Designing a minibinder against a Pontibacter DUF2019 protein

The site on this target, a DUF2019 domain-containing protein from an unclassified Pontibacter, posed a problem of mixed chemistry. Its helices and loops placed tyrosines and aliphatic side chains among lysines, aspartates and exposed backbone, so a binder had to cover nonpolar surface without leaving polar groups buried and unpaired. All structures and outcomes here came from computational prediction, and none was confirmed by experiment.

Target sequence: MEKDLIEEYKSLAATCARTDYSDKASVKNHNKAVGRMSKIVEKIATGQTPEKTAQFIDLLNIPEHKTSLWAAIHILEKLSVNKENEQKALSVINLAAQGDSADALGYQYWLKNWKQNQK

Starting 90-residue binder: SKLSKKEILDKLEKIMDKFAKENEKIFKKFEPLKKKFEKLKKKIKELKKSDADPSEIKKLLILFIKFVYFFFGGKIFDDDEFFDLLKELN

Modelled complex:
């Protein structure tokens, strides 16, 4: 409880942004960071304070290191949020899904899968 | 050990073919992803026919990693054989 989960999440997103895809140790560190980010979101989802959830949702406003994109996906996959915040998260992903780059196609696939599995 | 350019591209093509077979249902559901994957395979075949610079091969391997990124929930493809191929290009 001493460490701020939101600041840790932001730091982990920065770690992922520094990945050297040709370096096995860097890739393993990236994958460890992704795992920890997921655990942080699970802790927030089962936590008792709406304030921490609101702080996490505010990450949608931070484009640096793809933090807003990481947060948008985690909000939609792991958190229960109102319709307004659901739409905010979707808008972040929809913007990144524009075009035909590898990243854009990945977000397009994620959106398609999300819509099909929504209930 | 040192692999020839052709051997590296053959092994990459096998890794990509295995990936495609394991994820066939996703490719059927999302045609733009299938098209991008097939373009990448076509480039590998072109490089096998040419005297391609190792940096071009490395770029294709990095593009493959980025392409498969979303199938692993934001984790990077962590396959020992794949990284052995990257090491051979340096």
């Amino acid at each position: 409880m001493e460490k701020d989960l939101i600041e840790e999440y932001k730091s982990l997103a920065a770690t992922c942004a520094r990945t050297d895809y040709s370096d096995k140790a860097s890739v393993k560190n990236h994958n460890k960071a992704v795992g920890r980010m997921s655990k942080i979101v699970e802790k927030i989802a089962t936590g008792q304070t709406p304030e921490k959830t609101a702080q996490f949702i505010d990450l949608l406003n931070i484009p640096e290191h793809k933090t807003s994109l990481w947060a948008a996906i985690h909000i939609l996959e792991k958190l229960s949020v109102n319709k307004e915040n659901e739409q905010k998260a979707l808008s972040v992903i929809n913007l990144a899904a524009q075009g035909d780059s590898a990243d854009a196609l990945g977000y397009q696939y994620w959106l398609k899968n999300w819509k099909q599995n929504q209930k | 050990s040192k692999l020839s350019k052709k051997e590296i591209l053959d092994k990459l093509e096998k890794i990509m073919d295995k990936f495609a077979k394991e994820n066939e249902k996703i490719f059927k559901k999302f045609e733009p992803l299938k098209k991008k994957f097939e373009k990448l395979k076509k480039k590998i075949k072109e490089l096998k026919k040419s005297d391609a610079d190792p940096s071009e091969i490395k770029k294709l391997l990095i593009l493959f990693i980025k392409f498969v990124y979303f199938f692993f929930g934001g984790k990077i493809f962590d396959d020992d054989e794949f990284f052995d191929l990257l090491k051979e290009l340096n």

Each trial was made on the best design so far, called the parent, and compared with it. Mutations always refer to the binder, and target residues are labelled as such.

Trial 1 combined F30Y and G73R, both in loops. F30 had rested against target Q108 and Y109, while G73 grazed target V34 and W70. The predicted effect on binding was an impairment. Y30 hydrogen-bonded to target N113 and R73 paired with target E77, but binder I26 and K29 lost their contacts with target Y109 and K112. The new polar pairs may not have repaid those losses.

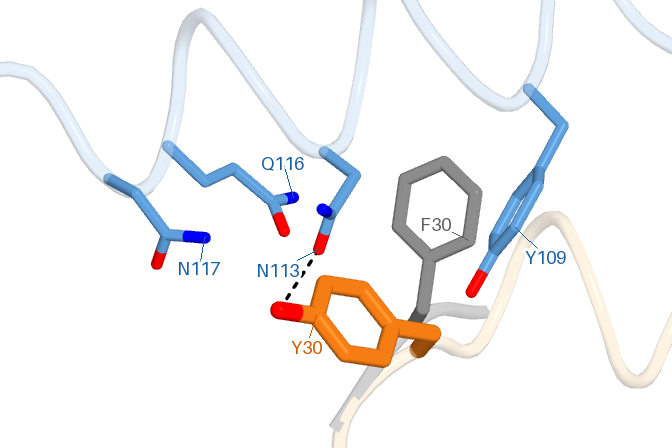
F30Y near target Y109 and N113, with the parent laid onto the new pose, the old side chain gray, the new one orange and target residues blue. These views use one predicted model apiece and draw its polar contacts as dashes; the text goes by what most predictions agree on, which may be fewer bonds.

Trial 2 paired F30Y with D78N, at a loop aspartate that had formed a salt bridge with target K28. With these mutations, the binder was expected to grip about as tightly as the parent. Y30 stayed against target Q108 and Y109, hydrogen-bonding to the former, while N78 made only glancing contacts. Tyrosine thus looked tolerable at position 30, casting some suspicion on G73R in trial 1.

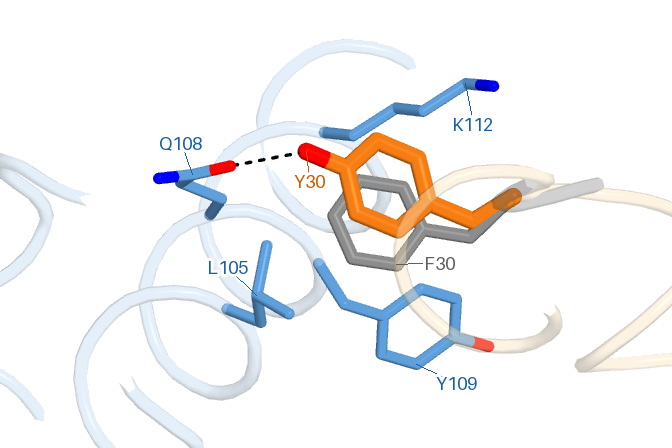
F30Y beside target L105, Q108, Y109 and K112.

Trial 3 made F70T in helix 3 and L86K in helix 4. F70 had covered target D103, G106 and Y107, and L86 had brushed target Y21 and S22. The pair seemed to hurt predicted binding. The variant could not be placed reliably on the target, so contacts offered no explanation.

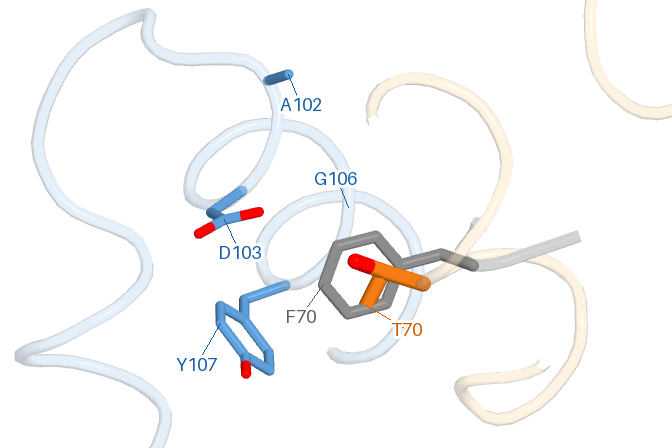
F70T with target A102, D103, G106 and Y107.

Trial 4 introduced I62A and K75S. I62, in helix 3, had leaned on target Y21, and loop residue K75 on target N31 and V34. The computed result was impaired binding. A62 made no lasting contact, S75 only skimmed its old partners, and binder F71 left target Y109. The shorter side chains probably covered too little surface.

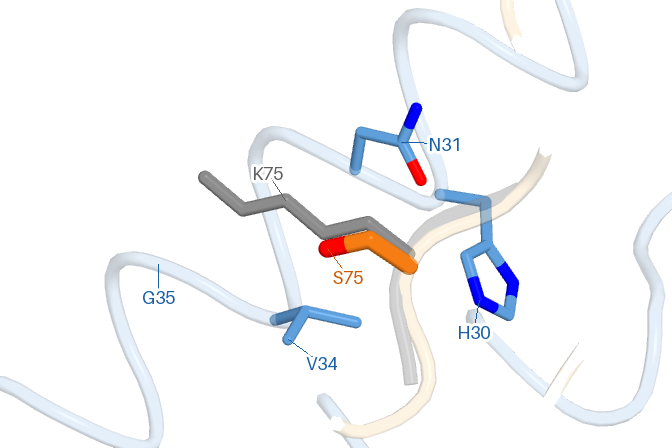
K75S near target H30, N31, V34 and G35.

Trial 5 combined I62R, again beside target Y21, with F83E, where a helix 4 ring had lain against target K24 and V27. This binder was predicted to hold more loosely than the parent. R62 found no steady partner. E83 formed salt bridges with target K24 and K28 but left target V27, and binder D80 lost its own bridge to target K24. The added ion pairs apparently could not make up for what was displaced.

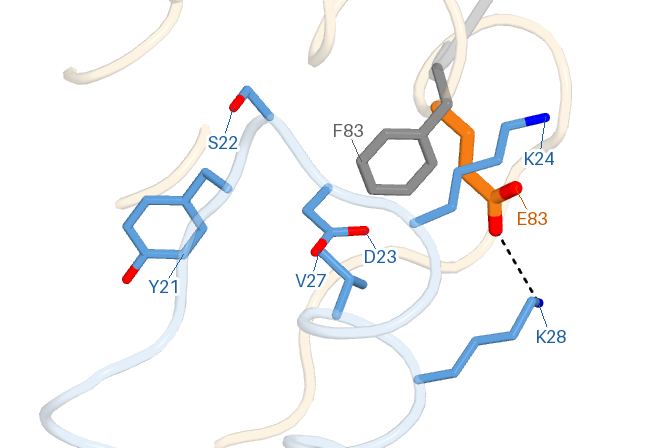
F83E among target Y21, K24, V27 and K28.

Trial 6 made Y69L in helix 3 and F77W in the following loop. Y69 had lightly touched target H30 and W70, and F77 target V27. The mutations seemed not to matter for modelled binding. Neither new side chain engaged the target steadily, suggesting that the old rings had contributed little.

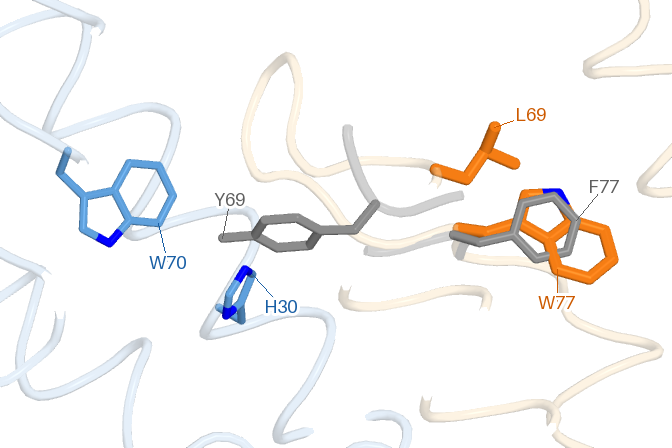
Y69L and F77W with target H30 and W70.

Trial 7 joined F30N, at the contact with target Q108 and Y109, to I76S. Loop residue I76 had nestled among target T19, Y21, V27 and H30, with a backbone hydrogen bond to target N31. The prediction was a large impairment, and no dependable pose emerged. Making two nonpolar contacts polar at once was a plausible cause, though their shares could not be separated.

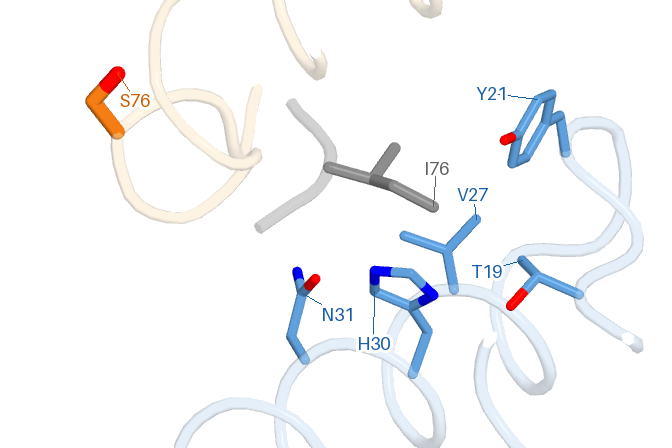
I76S near target T19, Y21, V27, H30 and N31, with the variant laid onto the parent's pose.

Trial 8 made I62E and I76A, replacing two isoleucines that had touched target Y21. The expected grip was about as tight as the parent's. E62 had no stable contact, but A76 retained target Y21, V27 and H30 and the backbone bond to target N31. A small nonpolar residue apparently sufficed at position 76, and I62 looked dispensable in this combination.

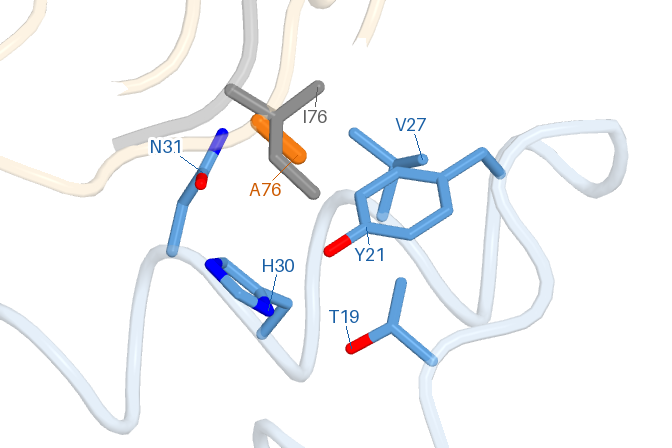
I76A among target T19, Y21, V27, H30 and N31.

Trial 9 combined L33Q and F70K. L33, in helix 2, had lacked a steady partner, whereas F70 had covered target D103, G106 and Y107. The pair appeared to harm computed binding. Q33 reached target L105, but K70 only grazed target G106, and binder K36 lost its hydrogen bond to the backbone of target D100. Lysine may have given up the ring's packing without supplying anything in return.

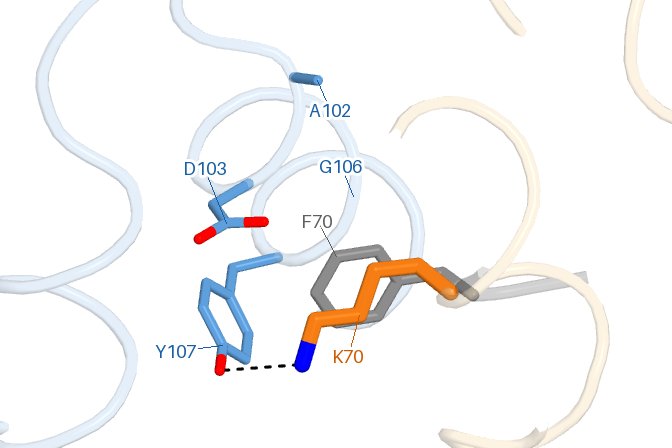
F70K with target A102, D103, G106 and Y107.

Trial 10 made I65L and F70S in helix 3, changing a contact with target Y21 and the same ring over target G106. The predicted effect was an improvement, and this design became the parent. L65 stayed on target Y21. S70 hydrogen-bonded to the backbone of target A102 and D103 and to the latter's side chain, while binder F71 gained target L105 and G106. A small hydroxyl residue may have satisfied these polar groups while making room for the neighbouring ring. Threonine had fared differently, perhaps because of its branching or the accompanying L86K, and neither mutation here was tested alone.

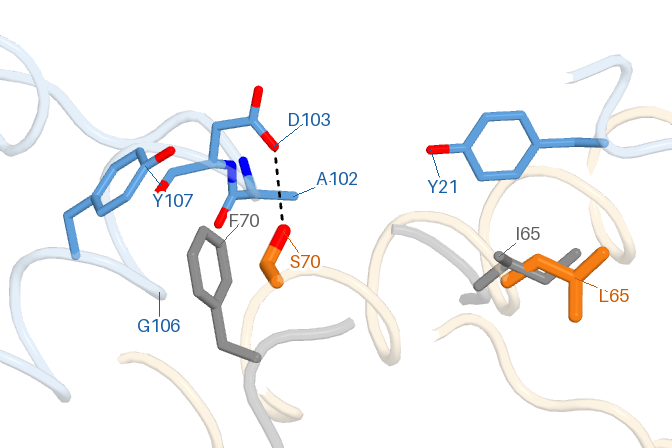
F70S and I65L with target Y21, A102, D103, G106 and Y107.

Trial 11 introduced G74P and F83Q. The loop backbone at G74 had hydrogen-bonded to target H30, and F83 had covered target K24 and V27. The binder was now predicted to grip far more loosely than the parent. P74 touched target N31 but lacked the backbone bond, Q83 kept only target K24, and binder D78 and D80 lost their salt bridges. Proline has no amide hydrogen and restricts the backbone, so it may have distorted the loop, compounding the lost packing at position 83.

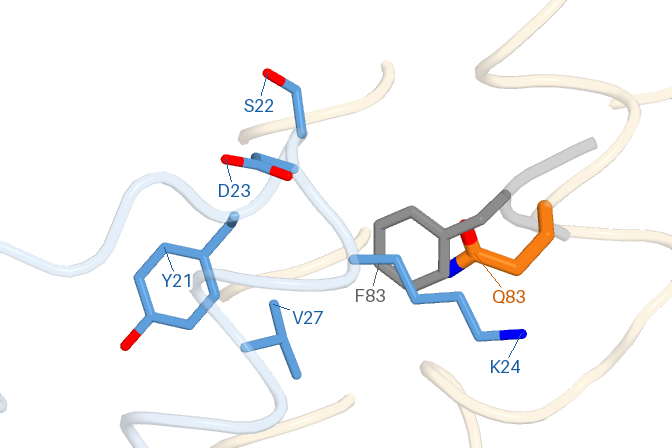
F83Q near target Y21, S22, K24 and V27.

Trial 12 paired I26T with F77R. I26, in helix 1, had pressed against target Y109, and F77 had skimmed target V27. The mutations seemed to hurt predicted binding. T26 kept its contact and added a hydrogen bond to target Y109, while R77 found no lasting partner. Binder L65 left target Y21 and binder D78 lost its salt bridge, so the cost may have been spread across the interface.

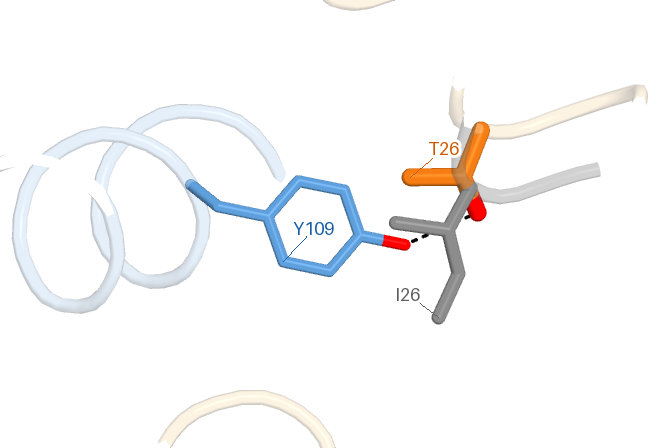
I26T beside target Y109.

Trial 13 made I26F, at the contact with target Y109, and D78E, at the salt bridge with target K28. The computed outcome was an impairment. Both interactions survived, and E78 added a hydrogen bond to target N31. The contacts did not explain the decline.

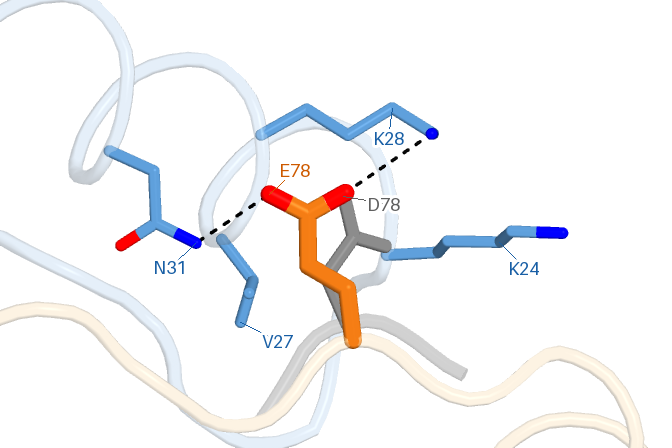
D78E with target K24, V27, K28 and N31.

Trial 14 combined F71L and F83M. F71, in helix 3, had spanned target L105, G106 and Y109, and F83 had rested on target K24 and V27. The variant was expected to hold about as firmly as the parent. M83 preserved both contacts, suggesting that a flexible nonpolar chain could replace the ring. L71 disengaged, but binder L33 reached target Y109, possibly compensating.

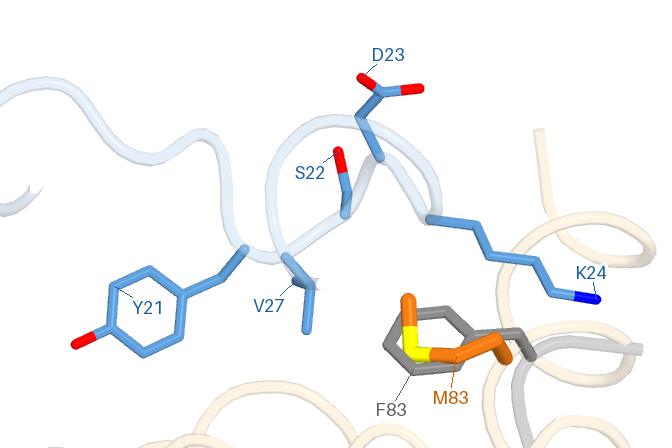
F83M near target Y21, S22, K24 and V27.

Trial 15 introduced K29E in helix 1 and Y69E in helix 3. In the parent, K29 had hydrogen-bonded to target N113 and Q116, and Y69 had lain against target H30. The pair seemed to help predicted binding greatly and was carried forward. E29 hydrogen-bonded to target Y109, while E69 both touched and hydrogen-bonded to target Y21. Carboxylates are good acceptors for tyrosine hydroxyls, and the added negative charge may also have suited the site's lysines. Neither mutation could be credited alone.

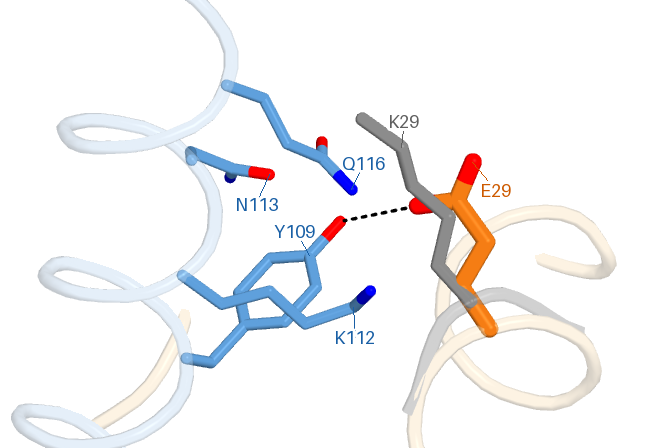
K29E with target Y109, K112, N113 and Q116.

Trial 16 made I26Y and D80W. I26 had contacted target Y109, and D80, in helix 4, had formed a salt bridge with target K24. The modelled effect was a large impairment. Y26 and W80 lay against the same partners, but the bridge was gone. Losing that ion pair, adding bulk at position 26, or both may have been responsible.

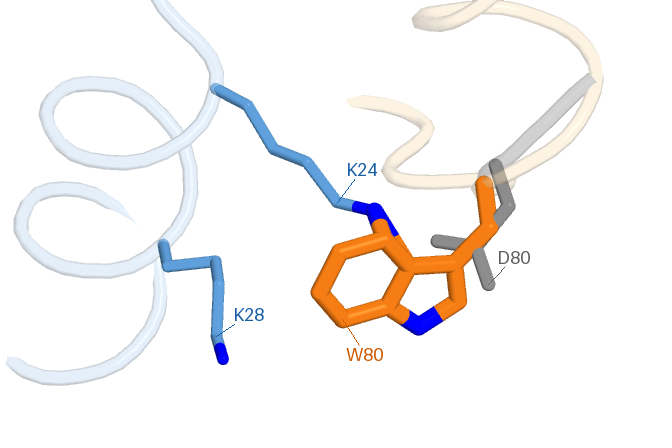
D80W beside target K24 and K28.

The best design overall came from trial 15 and carried K29E, I65L, Y69E and F70S. It was predicted to bind far better than the start, with a confidently modelled interface.

Final sequence: SKLSKKEILDKLEKIMDKFAKENEKIFKEFEPLKKKFEKLKKKIKELKKSDADPSEIKKLLILFLKFVESFFGGKIFDDDEFFDLLKELN

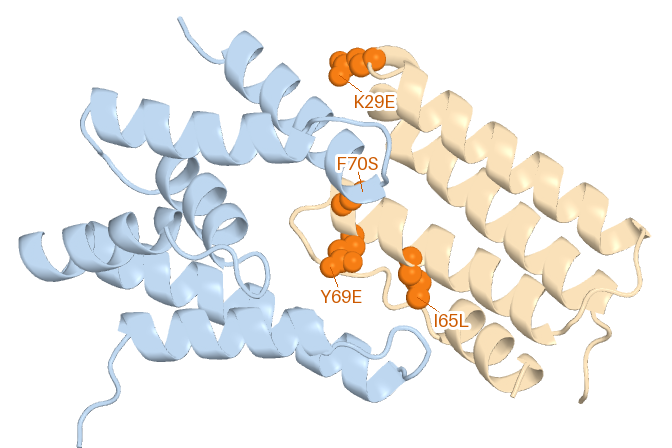
The final complex, with the target pale blue, the binder pale orange and side chains that differ from the start as orange spheres.

Overall, the predictions favored surrounding target Y21 and Y109 with both nonpolar packing and hydrogen-bond acceptors. Binder I62, L65 and E69 served the first tyrosine, and I26, F30, F71 and E29 the second. At position 70, serine alongside L65 suited the backbone around target A102. The rest of the favored interface used binder K36 against target D100, backbone hydrogen bonds from binder G74 and I76, the long side chain of binder K75, nonpolar residues at 76 and 83 against target V27, and aspartates at 78 and 80 facing target K28 and K24. Alanine at 76, asparagine at 78 and methionine at 83 were tolerated.

The predictions disfavored variants that replaced binder I26, put proline at 74, placed threonine or lysine at 70, made 83 polar, put tryptophan at 80, or made 30 and 76 small and polar together. Because mutations always came in pairs, each warning remained an inference about its position. New hydrogen bonds and salt bridges often failed to improve predicted binding, particularly when existing contacts were lost along the way.